# Designing a nanobody against a Streptomyces cupin

An asparagine in a loop near the end of the target chain stands out in this site, hydrogen-bonded to both the framework and CDR3 of the starting nanobody. The target is a cupin from Streptomyces, and the binder is a 116-residue VHH.

Target sequence: MNIINPSEDRTIKTASAVMYGLAAPSQGSEQVATWKVSVIDGGESPVHVIDKDQIWMPIAGSFEFTVDGETEQISAGQALVVPAGSVRQFRSTGQPLEALVAMQAGALVSIPGTEGANPIPWAV

Starting binder: EVQLVESGGGLVQPGRSLTLSCAASGFTESIILMGWYRQAPGKQRELVAAIAGSAAYYADSVKGRFTISRDNAKNSIYLQMNSLRPEDTALYYCAASNDDTLPNYWGQGTQVTVSS

Co-folded model of the target and the binder:
Amino acid sequence: MNIINPSEDRTIKTASAVMYGLAAPSQGSEQVATWKVSVIDGGESPVHVIDKDQIWMPIAGSFEFTVDGETEQISAGQALVVPAGSVRQFRSTGQPLEALVAMQAGALVSIPGTEGANPIPWAV
Amino acid sequence: EVQLVESGGGLVQPGRSLTLSCAASGFTESIILMGWYRQAPGKQRELVAAIAGSAAYYADSVKGRFTISRDNAKNSIYLQMNSLRPEDTALYYCAASNDDTLPNYWGQGTQVTVSS
């Protein structure tokens, strides 16, 4: 049994958000990774692809997700499945927002039309 | 400007070991991820291993055989390659990312050839 506390070395600030790593293979969860994300007001992710399913569960504020050209808004209390292989982008829609994210461990991120892929640093 | 210089490649027999080194210089901002990619003739460049902070990722084809490590004092990463197979033959590149996307910086590559 592992109780995982947020730590500075697993907290990564990106251009649009702060990512707080939680469960991950490095933390004893070999099959599932989780994290908390705090997105700044007006924050916008790159357009990207991830090769595993992700589940986004807002806990404060709301997100606008575009998945394969279809745009929906999700808010606290809801869950969104972002399927593996979809082209996605999210945007904060006013207030700073927080979400919990769950994903299969070992996922890789890539950019449409570009060769190569990277692991997700806060989920390893 | 970040520059990445690989060394340690060579010709080895199957089952043997090699250690690759990558010396990094010119960091002007935080590097989120560093890693090793490889490209065999006629194939696309593929991720082999990466390190973020103290956590490491490995491609399934090398898991259990390869180990990535980082020495922040020397601004270097290493790839220990054990139990080498002919399928590991490739040009190995060191790479770094200052973003959560694809690598921004690449080395020139070091050749690893596994052959009898």
């Amino acid at each position: 049994m592992n109780i995982i506390n947020p730590s500075e070395d697993r907290t990564i600030k990106t251009a649009s958000a702060v990512m707080y790593g939680l469960a991950a293979p490095s933390q004893g969860s070999e099959q599932v990774a989780t994290w908390k994300v705090s997105v700044i007001d007006g924050g916008e992710s790159p357009v990207h692809v991830i090769d595993k399913d992700q589940i986004w569960m807002p806990i404060a504020g709301s997100f606008e997700f575009t998945v394969d050209g279809e745009t929906e808004q999700i808010s606290a209390g809801q869950a969104l499945v972002v399927p593996a292989g979809s082209v996605r982008q999210f945007r904060s829609t006013g207030q700073p927002l927080e979400a919990l994210v769950a994903m299969q461990a070992g996922a890789l991120v890539s950019i449409p039309g570009t060769e190569g892929a990277n692991p997700i640093p806060w989920a390893v | 400007e970040v520059q990445l210089v690989e060394s340690g490649g060579g010709l080895v027999q199957p089952g043997r070991s090699l250690t690759l080194s990558c010396a990094a210089s010119g960091f002007t901002e935080s590097i989120i991820l560093m890693g090793w990619y490889r490209q065999a003739p006629g194939k696309q460049r593929e991720l082999v291993a990466a390190i973020a902070g103290s956590a490491a990722y490995y491609a399934d084809s090398v898991k259990g055989r390869f180990t990535i490590s980082r020495d922040n004092a020397k601004n270097s990463i290493y790839l220990q390659m054990n139990s080498l197979r002919p399928e590991d033959t490739a040009l190995y590149y060191c790479a770094a990312s200052n973003d959560d996307t694809l690598p921004n910086y690449w080395g020139q590559g070091t050749q690893v050839t596994v052959s009898s």

The structures and outcomes described here are computed predictions, plausible but never checked by measurement. Residues are numbered sequentially along each chain, without an antibody numbering scheme.

That asparagine is the target's Asn118. Close by, target Pro119 and Pro121 offer their nonpolar rings to the binder's CDR1 and CDR2 loops. Each step edits the template, meaning the best binder so far.

1. What does Ser97Leu + Asp100Asn do in CDR3, where Ser97 hydrogen-bonds to target Asn118 and Asp100 rests against target Thr14 and Trp122? The prediction is about level, so the template stays. Leu97 only grazes target Asn118 and Pro121, and Asn100 keeps just Thr14. The serine's hydrogen bond may be worth little, or the edits may offset each other.

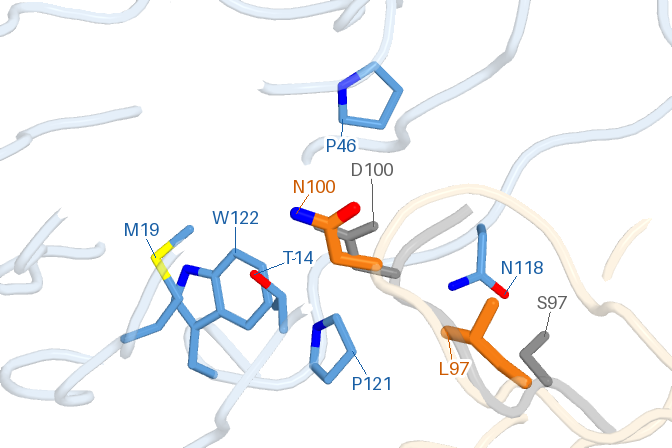
Ser97Leu + Asp100Asn, with old side chains in gray, new ones in orange, and target residues including Thr14, Asn118 and Trp122 in blue. The close-ups each come from a single predicted structure, whose polar contacts are dashed; a bond that most other predictions lack is treated as absent in the text.

2. How does Asp99Tyr fare at a CDR3 position with no lasting target contact? It brings a predicted gain and enters the template. Tyr99 lies against target Thr14, Pro121 and Trp122, and its ring probably covers nonpolar surface that a short, charged aspartate cannot.

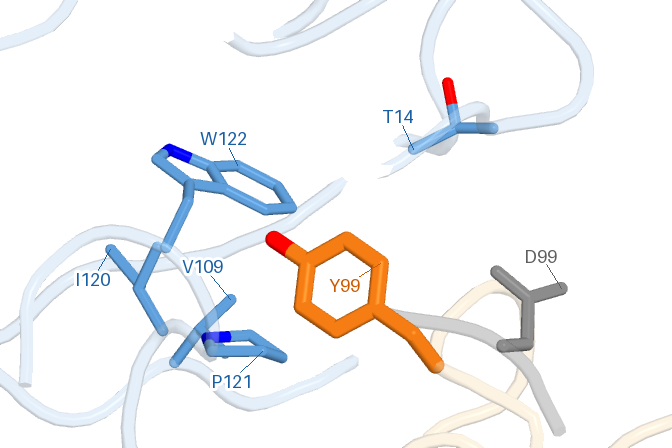
Asp99Tyr beside target Thr14, Pro121 and Trp122.

3. What about Tyr57Leu + Asp100Gln, given that CDR2's Tyr57 covers target Gly106, Leu108 and Pro119, while Asp100 now skims target Thr14, Ala15 and Pro46? The pair is expected to hurt and is dropped. Leu57 meets target Pro119 and Val124 but leaves Gly106 and Leu108, and Gln100 finds no stable partner. Losing the broad ring is a plausible cause, though neither edit is isolated.

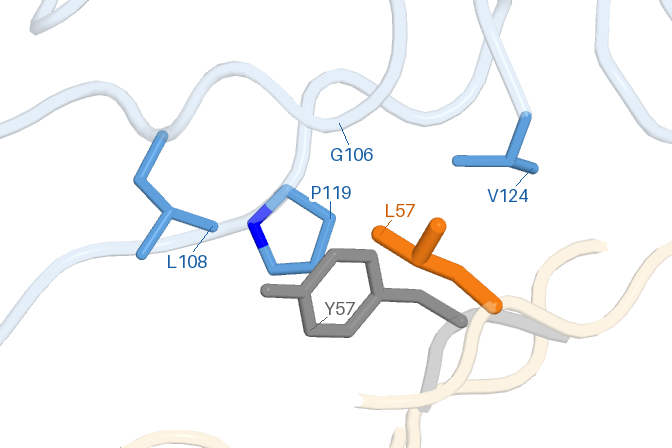
Tyr57Leu with target Gly106, Leu108, Pro119 and Val124.

4. What follows from Leu33Ile + Ser97Asp + Asp100Ser, when CDR1's Leu33 sits on target Asn118 and Pro119 and the other two touch the target only lightly? The predicted loss is large, and the template stands. The complex has no reliable modelled arrangement, so contacts cannot explain the result or single out an edit.

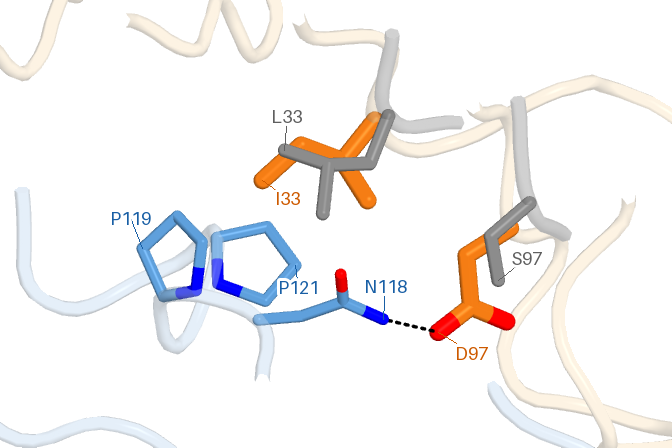
Leu33Ile + Ser97Asp near target Asn118, Pro119 and Pro121.

5. What does Ser97Met do alone, replacing a serine that just brushes target Asn118? It is inferior by the score and is set aside. Met97 makes fuller contact with Asn118, so the contacts offer no clear reason for the loss.

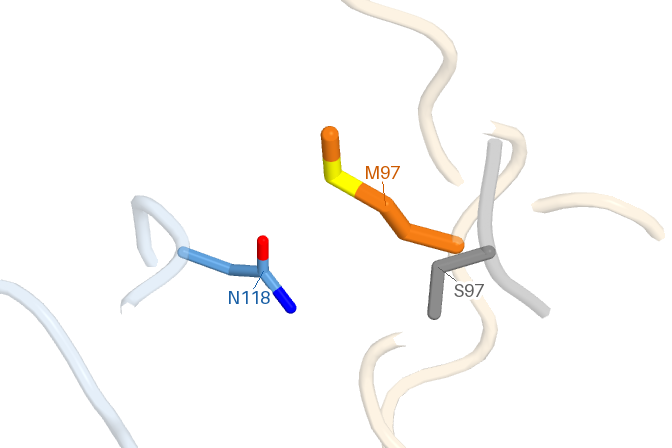
Ser97Met next to target Asn118.

6. How does Ser97Met + Pro103Leu compare, with Ser97 brushing target Asn118 and CDR3's Pro103 making no regular contact? This pair is superior by the score and joins Tyr99 in the template. Leu103 reaches target Ile111 and Thr114, while Met97 meets target Asn118 and Pro121. CDR1 contacts also shift, with binder Leu33 gaining Pro121 as binder Ile32 loses it. Since Met97 alone is a loss, the leucine makes the difference, probably by adding a nonpolar contact and perhaps by freeing the backbone from proline's constraint.

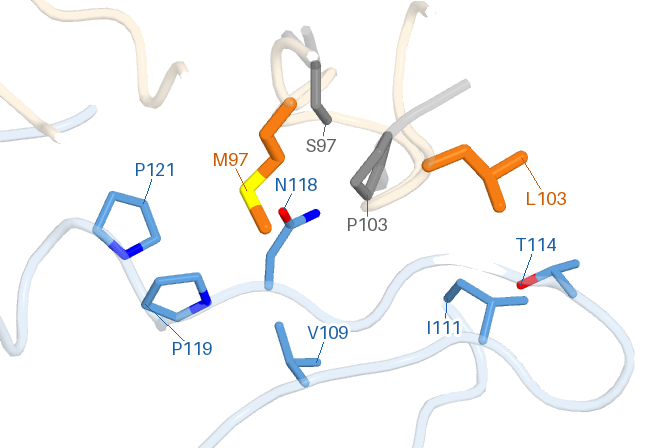
Ser97Met + Pro103Leu with target Ile111, Thr114, Asn118 and Pro121.

7. Does Ala52Met matter in CDR2, where the alanine rests on target Pro121? No real change is predicted, and alanine stays. Met52 keeps Pro121 and adds target Ile12, but binder Leu33 loses target Asn118 and binder Arg45 loses its packing against target Glu115. These shifts may cancel.

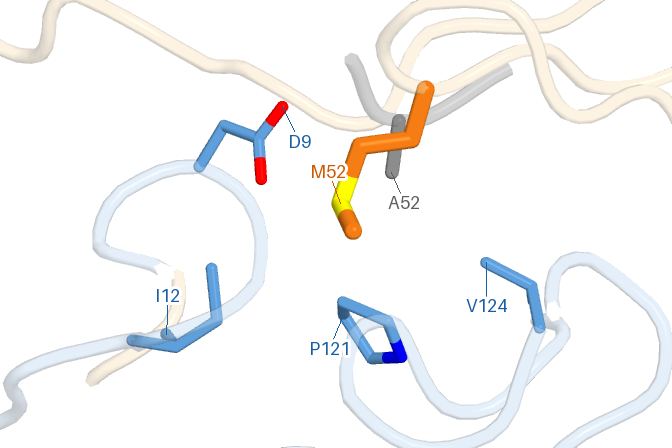
Ala52Met beside target Ile12 and Pro121.

8. What happens with Asn104Thr, at a CDR3 residue hydrogen-bonded to target Asn118? It roughly ties by the score, so the template keeps Asn104. Thr104 also bonds to Asn118, suggesting that either small polar side chain can fill this role.

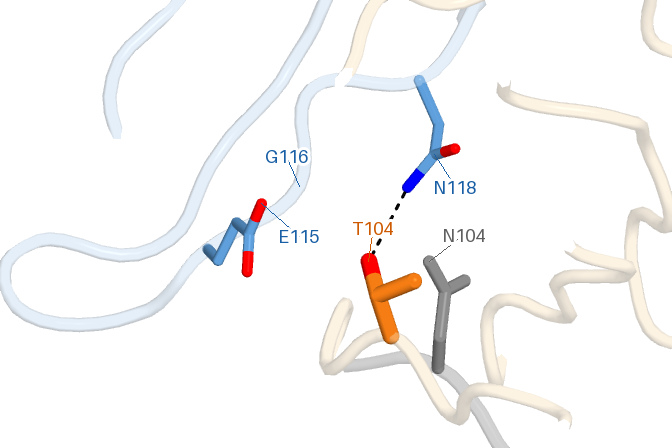
Asn104Thr with target Glu115, Gly116 and Asn118.

9. What is the effect of Ala50Leu, where CDR2's alanine lies against target Pro119? It is expected to hurt badly and is discarded. Leu50 still touches Pro119, but binder Ile31, Tyr37 and Ala52 lose their packing against target Asp9, Gly116 and Pro121, respectively. The larger side chain probably wedges the surfaces apart.

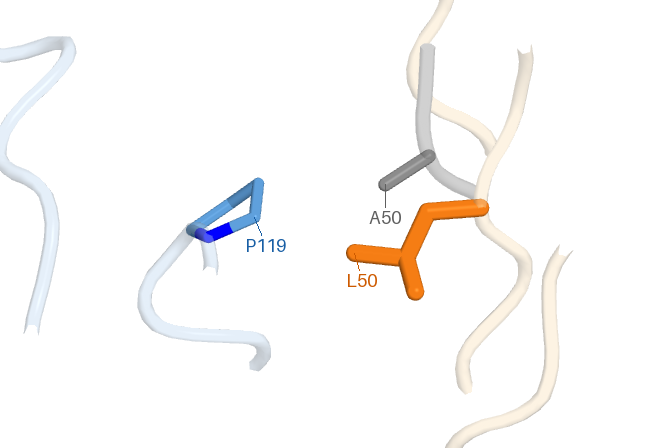
Ala50Leu next to target Pro119.

10. What comes of Met97Leu + Tyr99Gly + Asp100Asn, when Met97 contacts target Asn118 and Pro121, Tyr99 covers target Ile12, Thr14 and Pro121, and Asp100 hydrogen-bonds to the backbone of target Ala15? The result is a predicted gain, and all three enter the template. Leu97 keeps Asn118, Asn100 keeps the backbone bond, and Gly99 hardly reaches Thr14. Binder Ile32 regains Ile12 and Pro121, apparently taking over from the tyrosine. Glycine may also let CDR3 settle more easily, but no single edit can be credited.

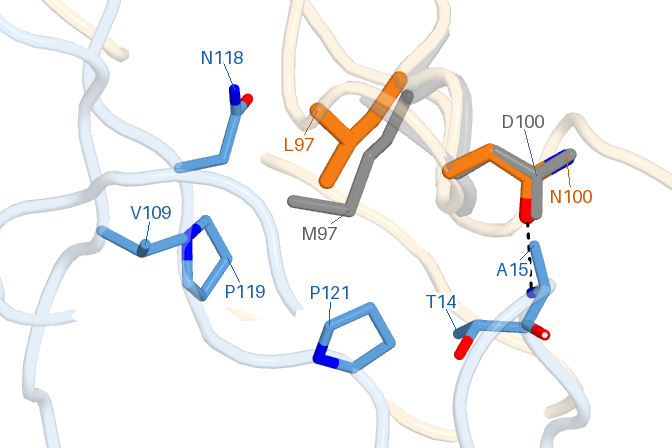
Met97Leu + Asp100Asn among target Thr14, Ala15, Asn118 and Pro121.

11. How does Ala52Ile + Thr101Tyr + Leu102Trp fare, with Ala52 on target Pro121, Thr101 skimming target Pro46 and Ile111, and Leu102 nestled against target Pro46, His48 and Ile111? It is far inferior by the score and is not kept. Ile52 adds target Val124, but Tyr101 has no lasting partner, Trp102 misses His48, and binder Leu103 loses Ile111. The combined bulk likely disturbs the fit.

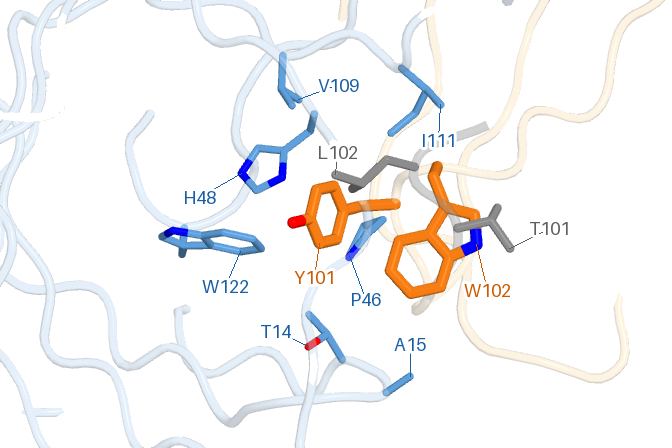
Thr101Tyr + Leu102Trp near target Pro46, His48 and Ile111.

12. What does Ala50Phe + Asn104His do, given Ala50's contact with target Pro119 and Asn104's hydrogen bond to target Asn118? A large predicted loss leaves the template unchanged. Phe50 meets Asn118 and Pro119, and His104 meets target Gly116 and Asn118, but neither His104 nor binder Tyr37 now hydrogen-bonds to Asn118. Crowding at position 50 would agree with step 9, although histidine may contribute.

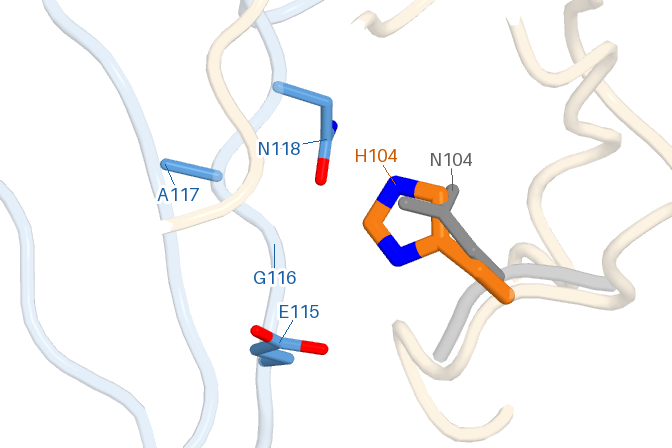
Asn104His with target Gly116, Ala117 and Asn118.

13. What about Leu97Phe + Leu103Arg + Asn104Ile, where Leu97 touches target Asn118, Leu103 lies on target Ile111 and Thr114, and Asn104 bonds to Asn118? The set is expected to hurt greatly and is dropped. Phe97 adds target Pro121, Arg103 holds no steady contact, and Ile104 touches target Gly116 and Asn118 without the bond. Giving up both a nonpolar patch and a polar partner may account for much of this.

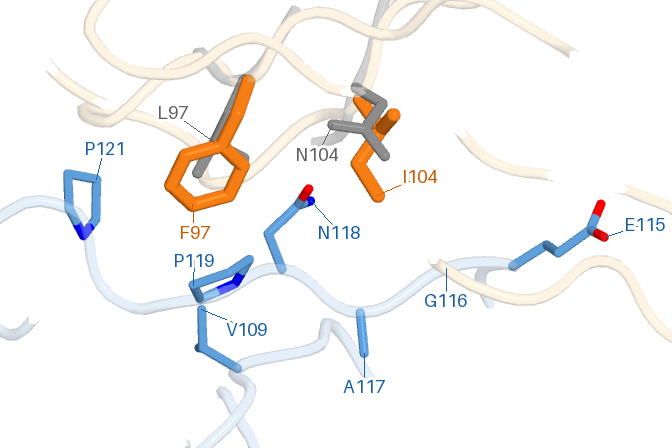
Leu97Phe + Asn104Ile beside target Gly116, Asn118 and Pro121.

14. How does Leu97Phe do by itself, replacing the leucine against target Asn118? It gives a predicted loss, so Leu97 remains. Phe97 touches target Val109, Asn118 and Pro121, and binder Tyr37 and Asn104 gain hydrogen bonds to the backbone of target Gly116. These added contacts do not explain the outcome. The loss is smaller than in step 13, which implicates the other edits there too.

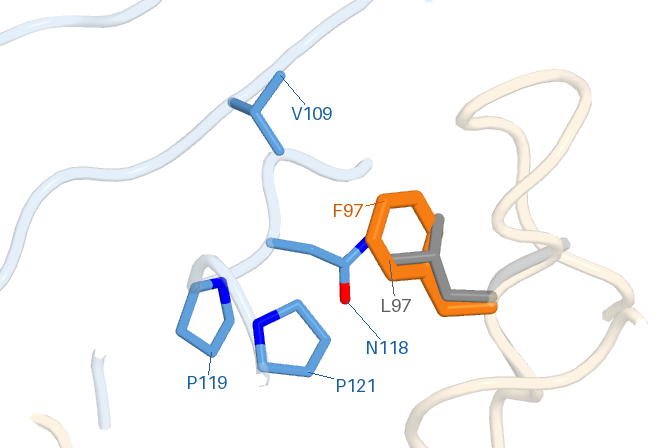
Leu97Phe with target Val109, Asn118, Pro119 and Pro121.

15. What results from Leu33Phe + Ala56Val + Asn100Ile, when Leu33 spans target Pro119 and Pro121, CDR2's Ala56 has no regular partner, and Asn100 bonds to the backbone of target Ala15? By the score it is much inferior, and the template holds. Phe33 touches both prolines and target Asn118, while Val56 grazes target Val124. Ile100 stays against Ala15, but its side chain cannot hydrogen-bond. Either that or the ring's bulk could be responsible.

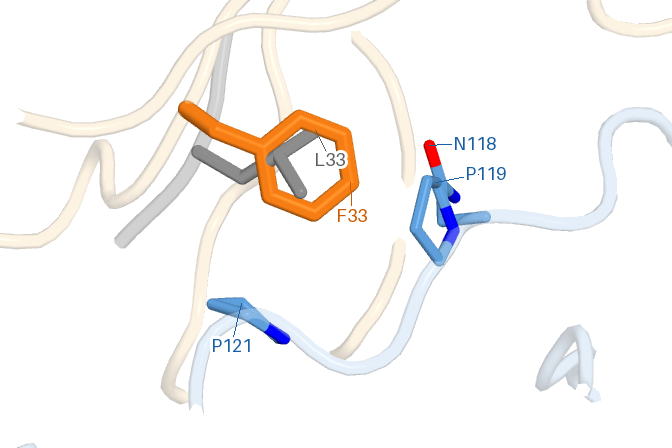
Leu33Phe near target Asn118, Pro119 and Pro121.

16. And Leu33Phe alone, at the leucine spanning target Pro119 and Pro121? The predicted loss is again large, and leucine is retained. Phe33 still touches both prolines, so the cause is probably shape, with a rigid ring fitting poorly where leucine sits well. This edit could suffice to explain step 15.

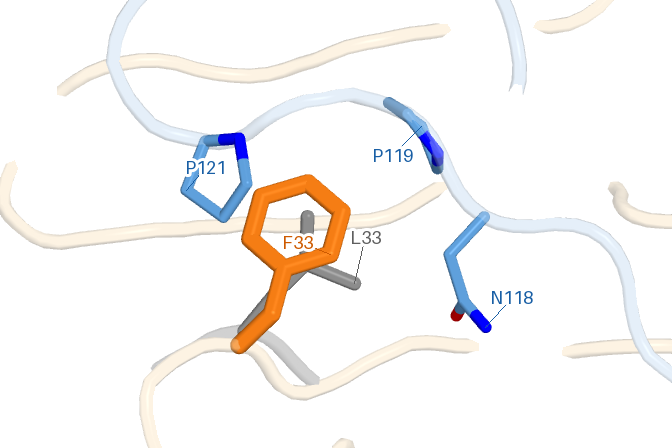
Leu33Phe as a single edit, with target Asn118, Pro119 and Pro121.

17. Where does Tyr57His + Thr101Glu + Leu103His lead, with Tyr57 on target Leu108 and Pro119, Thr101 lightly touching target Pro46 and Ile111, and Leu103 on target Ile111 and Thr114? It is expected to hurt and is left behind. His57 keeps only Pro119, Glu101 remains peripheral, and His103 loses both partners. Histidine is probably a poor match for these largely nonpolar patches, though the effects cannot be separated.

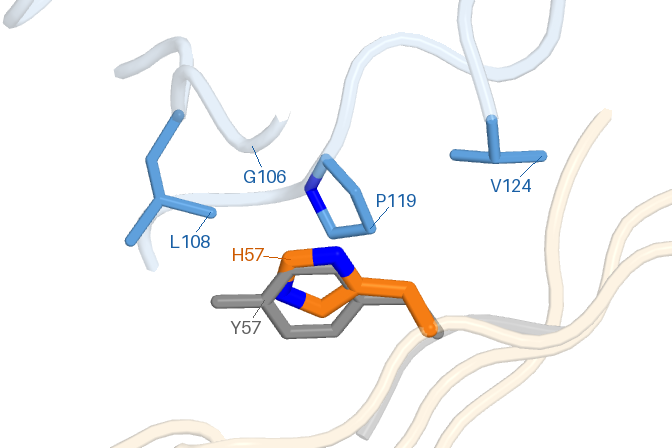
Tyr57His beside target Leu108 and Pro119.

18. What does Thr101Lys + Leu102Glu change, where Thr101 skims target Pro46 and Ile111 and Leu102 presses against both and target His48? The pair is far inferior by the score and is discarded. Lys101 has no stable contact, Glu102 keeps only Pro46, and binder Asn100 loses its bond to target Ala15. Burying a charge is costly, which may draw this part of CDR3 away from the target.

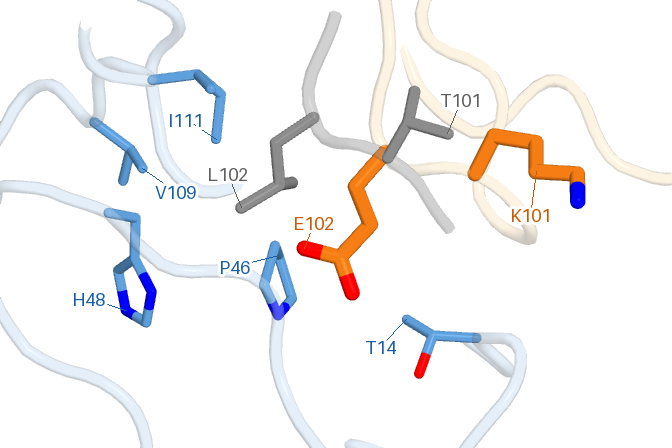
Thr101Lys + Leu102Glu with target Pro46, His48 and Ile111.

19. How does Tyr57Ala + Leu102Asn turn out, given Tyr57 on target Leu108 and Pro119 and Leu102 on target Pro46, His48 and Ile111? It brings a large predicted loss and is not adopted. Ala57 scarcely reaches target Pro119 and Val124, Asn102 retains only Pro46, and binder Leu103 loses Ile111. Thinning two nonpolar contacts at once is the likely cause.

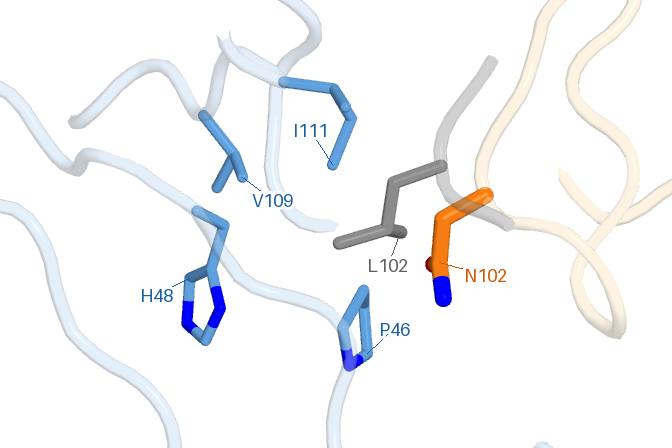
Leu102Asn near target Pro46, His48, Val109 and Ile111.

The best design overall is the template from step 10, which differs from the start by Ser97Leu + Asp99Gly + Asp100Asn + Pro103Leu. It is far superior to the start by the score, and its interface is predicted with confidence.

Final binder: EVQLVESGGGLVQPGRSLTLSCAASGFTESIILMGWYRQAPGKQRELVAAIAGSAAYYADSVKGRFTISRDNAKNSIYLQMNSLRPEDTALYYCAALNGNTLLNYWGQGTQVTVSS

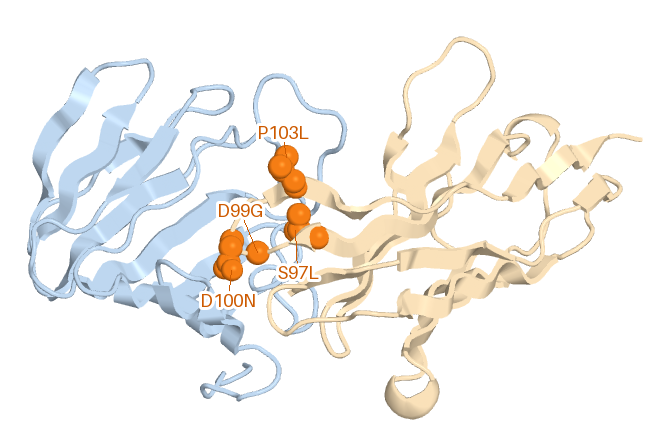
The whole final complex, with the target pale blue, the binder pale orange, and side chains that differ from the start as orange spheres.

The predictions favor a binder that fits closely around target Asn118, Pro119 and Pro121. On the binder, Ile32, Leu33, Ala50, Ala52 and Tyr57 cover the prolines, with the tyrosine's ring extending to target Leu108. Position 50 does best small and position 33 as leucine, while 52 tolerates methionine. Target Asn118 is served by packing from binder Leu97 and by hydrogen bonds from Tyr37 and an asparagine or threonine at 104.

Around this core, the predictions favor leucines at binder positions 102 and 103, facing target Pro46, His48, Ile111 and Thr114. The best design also has a flexible Gly99, Asn100 bonded to the backbone of target Ala15, and a salt bridge from framework Arg45 to target Glu115, though none is tested alone.

The clearest things to avoid are bulk at binder position 50 and phenylalanine at 33 or 97. Combined edits also argue against shrinking Tyr57 or placing polar or charged side chains at 102 and 103. In these predictions, a side chain that suits the available space matters more than one that touches more of the target.